Mutating a minibinder against a single-stranded DNA-binding protein

Target, a single-stranded DNA-binding protein from Nitrospirota (possibly one domain of it): MLQVADLVSHPEQYNRQVVVVVGQVADLQTATNRRGKSFYGFLLKDTNGAVKVIGKGKTLVQNGENIVVEGKFSRLRRTGRAIIYNEIQARRILSLDRFSSELIG

Starting binder, 83 residues: SMEIKRKVFELADELIEILAKVVNKKVVNLVKKQFEKKKKLPPSKKRDYLVLNAAKFFEAVVKDKKARKKIRKIIEKIEKLIQ

Predicted starting complex, target first:
Amino acid sequence: MLQVADLVSHPEQYNRQVVVVVGQVADLQTATNRRGKSFYGFLLKDTNGAVKVIGKGKTLVQNGENIVVEGKFSRLRRTGRAIIYNEIQARRILSLDRFSSELIG
Amino acid sequence: SMEIKRKVFELADELIEILAKVVNKKVVNLVKKQFEKKKKLPPSKKRDYLVLNAAKFFEAVVKDKKARKKIRKIIEKIEKLIQ
């Protein structure tokens, strides 16, 4: 289980690997595509850095929450003409501040 | 019943002991703090499901096979108590 600083400091080491990372939610954004599928994105922060987190579906996390994220880390991901650095595609999230069942289930 | 609810948080304590061996100390301390907070709430299914869901999350993400087996046993015990 990693801190955010581990990913930011050594992104090549964790590239394309499933990681488990603790941090705090910031800048939560949600969207729905034209097919009605929900998506979310936020920054996962600690005292030493931040990484992006994205995921499918509705999320129950809130800005300021301490969470654990399990997901695939990408140092660099090309999407169309854009390049996204240091991103986790979330598989599971646990809120350490609420222990809500909706975040796991 | 209150005795059933107490047993769930005894299993939460067992979960913390397992996690302390395989998860970093910061996360373990936050989980422990949450279990202590939830233990103070009136007994409810929602309170007990929070322990169960944390156990299921850690079973899924912990790599150590011995720890995963111990967590699975804790999950099964909690499920019997809640159901």

The site combined target strand residues, including V20, V22, V68, E70 and R92 to L94, with loop residues at the N-terminus and between L96 and I104. The binder faced it with helices 2 and 3 and the loop before helix 2. All structures and binding outcomes here were predicted by computer, and none was measured. Each mutant was compared with the baseline, the best design up to that point.

Q34N shortened a glutamine on binder helix 2 that hydrogen-bonded to the target backbone at L96 and D97 and touched F99. The binding prediction was a loss. Asparagine reached only L96, although binder K38 picked up a bond to D97. Being one carbon shorter probably kept the amide from spanning this loop.

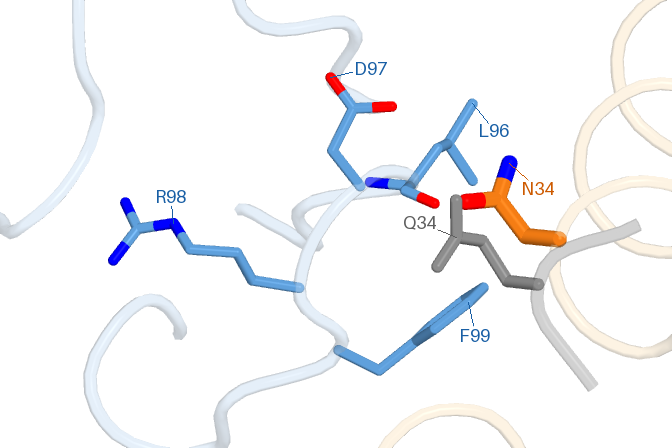
Q34N beside target L96 to F99, with the old side chain gray, the new one orange and target residues blue. Throughout, dashed lines are the polar contacts of just the one model drawn; the discussion ignores those that don't recur across predictions.

L30V replaced a helix 2 leucine that rested against target L96. This mutant was predicted to be the weaker binder. Valine touched target V22 instead, the binder shifted, and its Q34 lost both backbone hydrogen bonds. Leucine's reach seemed to help hold the helix in register.

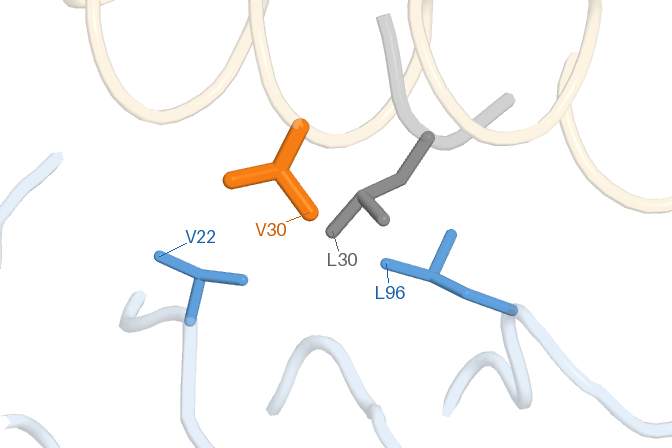
L30V with target V22 and L96.

N24L changed a binder loop asparagine that only grazed target M1 and L2. For predicted binding, it was beneficial, and it became the baseline. Leucine settled against both residues, though binder Q34 let go of target L96. A nonpolar side chain likely suited these greasy neighbors better than an amide, which prefers water.

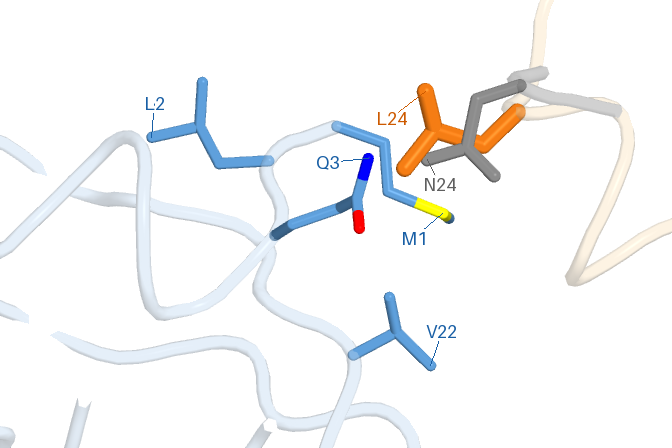
N24L with target M1, L2, Q3 and V22.

L50I swapped a helix 3 leucine, then touching target F99 and I104, for its isomer. The computed result was a gain, and the mutation was kept. Isoleucine lay along target F99, S100 and S101, while binder N53 gained a hydrogen bond to the S100 backbone. Branching nearer the main chain may have fitted this loop better.

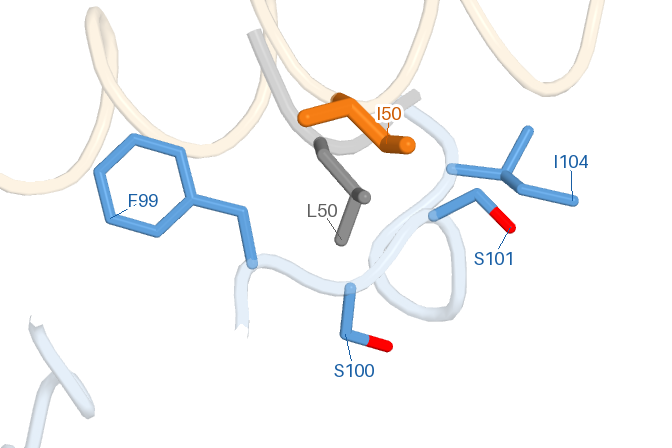
L50I with target F99, S100, S101 and I104.

A54V enlarged a helix 3 alanine that touched target F99. The mutant came out as the stronger binder in the prediction, so the baseline now carried N24L, L50I and A54V. Valine retained F99 and also reached target L94, probably filling spare room between the two hydrophobic side chains.

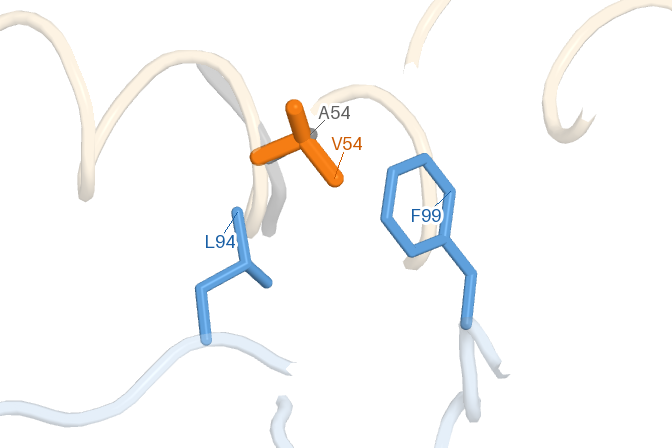
A54V with target L94 and F99.

V61P replaced a helix 3 valine that sat against target V20 and E70. For modelled binding, it was severely detrimental. The binder could not be placed reliably, so there were no contacts to interpret. Proline lacks the backbone NH that a helix uses for hydrogen bonding and may have distorted this segment.

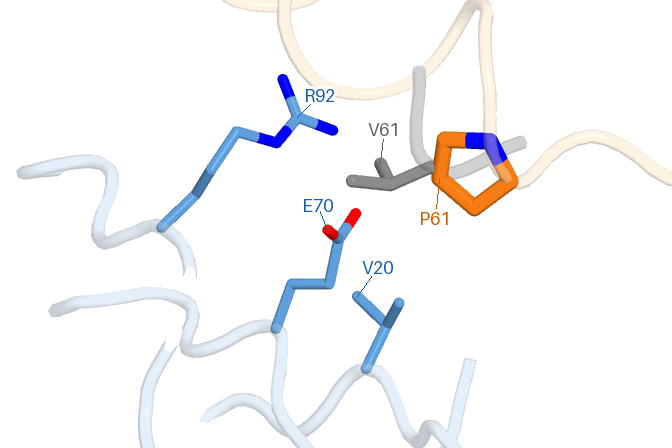
V61P with target V20, E70 and R92.

F57Y added a hydroxyl to the helix 3 ring that lay across target V68, R92, I93 and L94. The prediction was a loss. Tyrosine kept those contacts and added hydrogen bonds to the backbone of V68 and R92, so the contacts alone did not explain the result. Perhaps the bonds failed to repay the cost of stripping water from the hydroxyl.

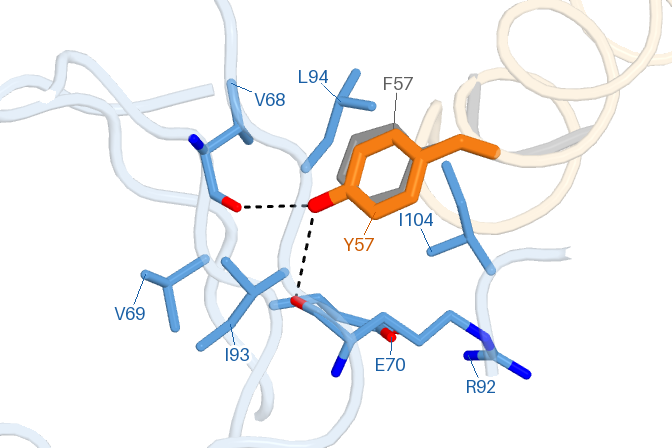
F57Y with target V68, E70, R92, I93 and L94.

F57R put a flexible, charged side chain in place of that same ring. This mutant was predicted to bind far more weakly. Arginine formed a salt bridge with target E102 but kept only L94 of the ring's partners, and binder A60 lost target R92. Together with tyrosine, this suggested that the spot favored a wholly nonpolar ring.

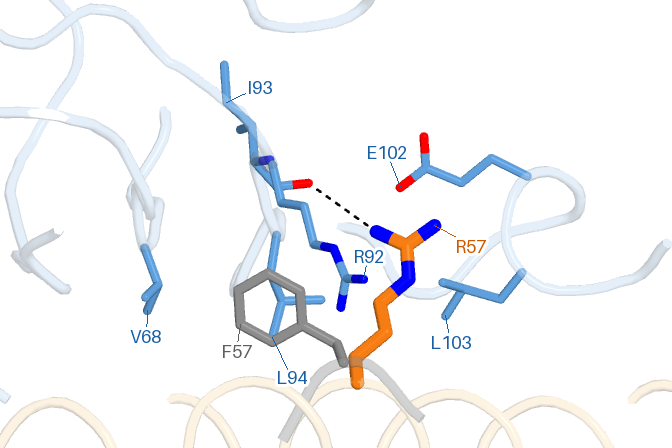
F57R with target V68, R92, I93, L94 and E102.

V61M lengthened the binder valine next to target V20 and E70. Its computed effect on binding was strongly detrimental. Methionine touched target M1 and V20 but no longer E70. Since it was still hydrophobic, the likely problem was shape.

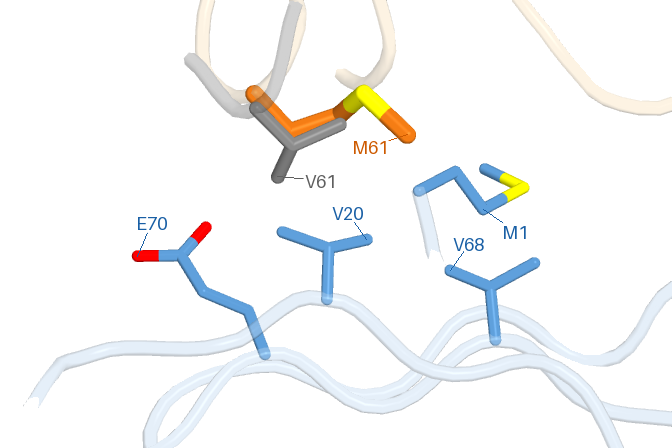
V61M with target M1, V20, V68 and E70.

K38L replaced a helix 2 lysine that touched target F99 and hydrogen-bonded to its backbone. Predicted binding showed essentially no change, and the baseline stood. Leucine kept the contact without the bond, suggesting that the bond contributed little or that extra nonpolar surface offset its loss.

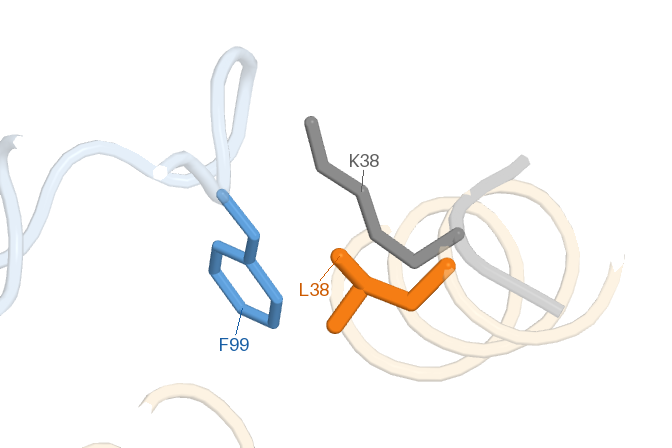
K38L with target F99.

V61L added one carbon to the binder valine facing target V20 and E70. The mutant was modelled as a much weaker binder. Leucine touched only V20, and neighboring binder A60 lost target R92. With proline and methionine also faring badly, the position appeared to need valine's particular compact, branched shape.

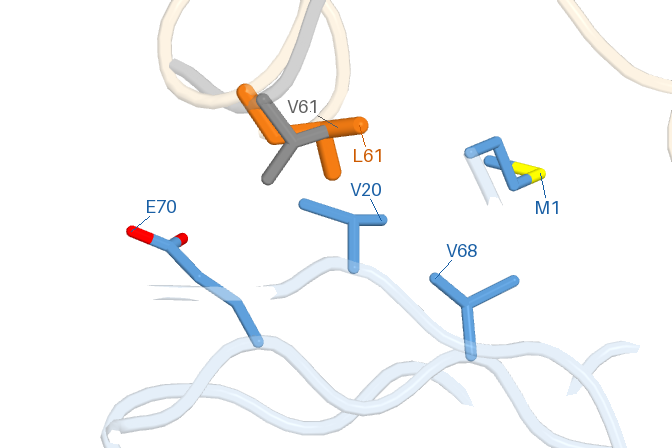
V61L with target M1, V20, V68 and E70.

Y49R exchanged a helix 3 tyrosine that leaned on target I104 for a charged residue. For predicted binding it was neutral, and it was not kept. Arginine merely brushed target S101, so the tyrosine's contact was probably dispensable.

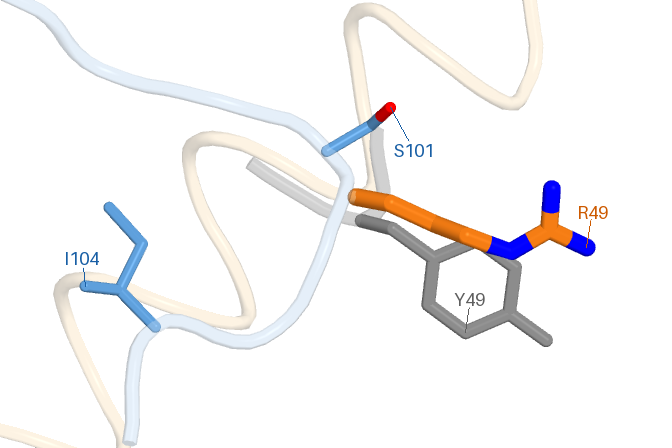
Y49R with target S101 and I104.

N53G removed a helix 3 side chain that, in this baseline, touched target L103 and hydrogen-bonded to its backbone. The prediction was about unchanged, and asparagine stayed. Glycine made only a glancing contact with target I104. As with Y49R, holding the far end of the target's tail seemed to matter little.

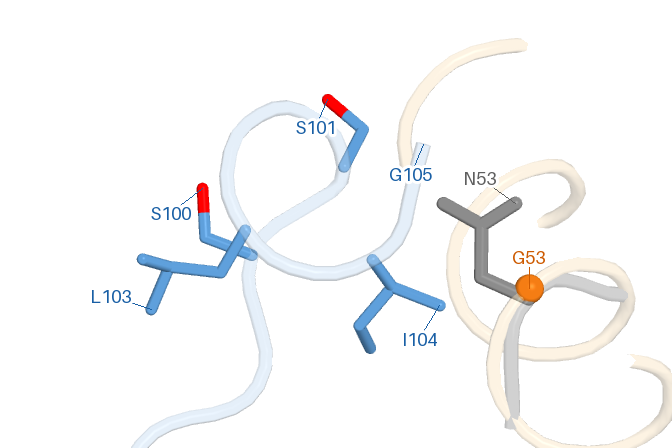
N53G with target S100, S101, L103 and I104.

K26R altered a helix 2 lysine that just skimmed target N66. The mutant was computed to be neither stronger nor weaker and was set aside. Arginine came only into faint contact with target Q3 and V22, as might be expected for a swap that preserved charge at the rim of the interface.

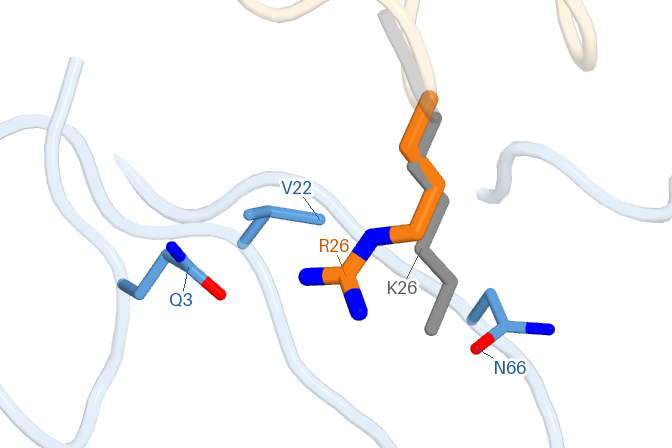
K26R with target Q3, V22 and N66.

V31Q introduced an amide where a helix 2 valine met target F99. It was highly detrimental to predicted binding, and no trustworthy bound arrangement emerged. A longer, polar side chain plausibly disrupted the nonpolar cluster that binder V31, F35, I50 and V54 formed around that ring.

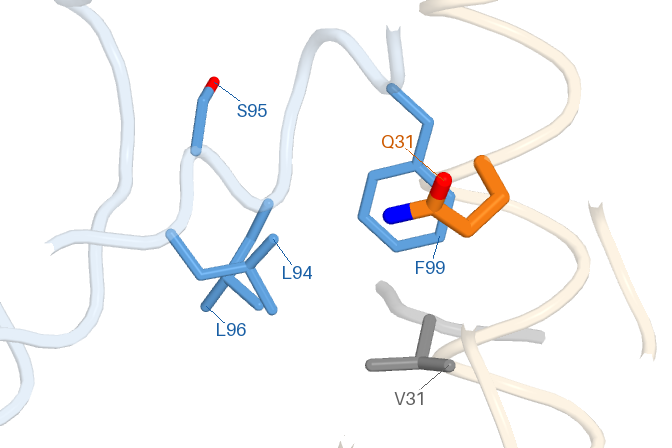
V31Q, laid onto the baseline's pose, with target L94, S95, L96 and F99.

K46S shortened a helix 3 lysine that touched target S101. The binding prediction was no real change, so lysine remained. Serine hydrogen-bonded to S101, but a bond between two small polar groups may offer little over what water already provides.

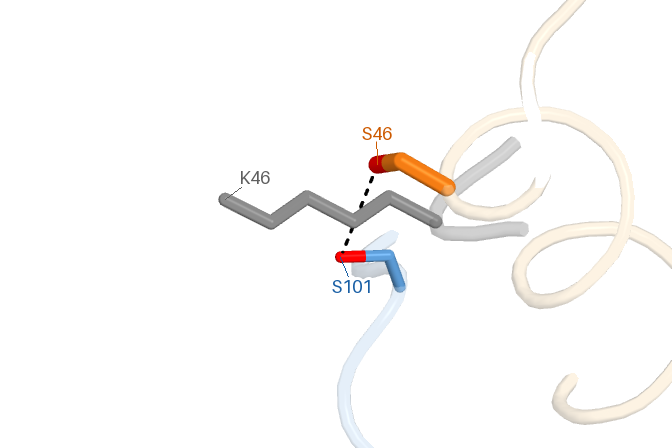
K46S with target S101.

The best design carried N24L, L50I and A54V. It was predicted to bind far better than the start, with a confidently modelled interface.

Final sequence: SMEIKRKVFELADELIEILAKVVLKKVVNLVKKQFEKKKKLPPSKKRDYIVLNVAKFFEAVVKDKKARKKIRKIIEKIEKLIQ

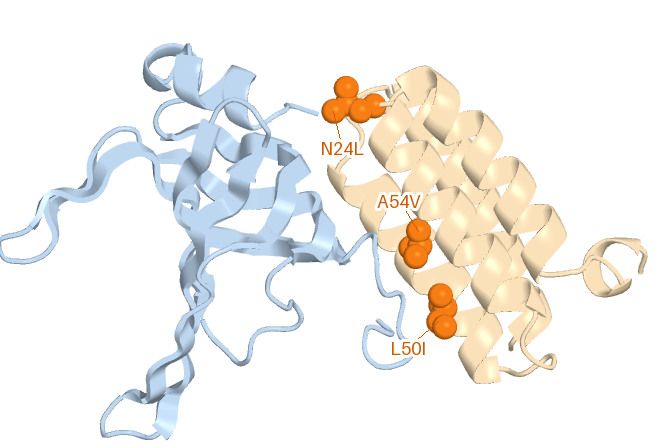
The final complex, with the target pale blue, the binder pale orange and side chains that differ from the start as orange spheres.

For this target, the predictions favored closely fitted nonpolar side chains. Target F99 was best met by binder V31, I50 and V54, with V54 also reaching target L94. On the strands, the preferred partners were phenylalanine at binder position 57, over target V68 and R92 to L94, and valine at 61, against target V20 and E70. Leucine suited position 24, beside target M1, and position 30, beside target L96, while glutamine at 34 had the length to bond to the target's loop backbone.

The predictions argued against shortening binder residues 30 or 34, adding polarity at 31 or 57, and placing proline or longer side chains at 61. Positions 26, 38, 46, 49 and 53 each tolerated the one substitution tried. A new hydrogen bond or salt bridge did not by itself improve predicted binding, whereas every mutation that was kept fitted a hydrophobic side chain against the target.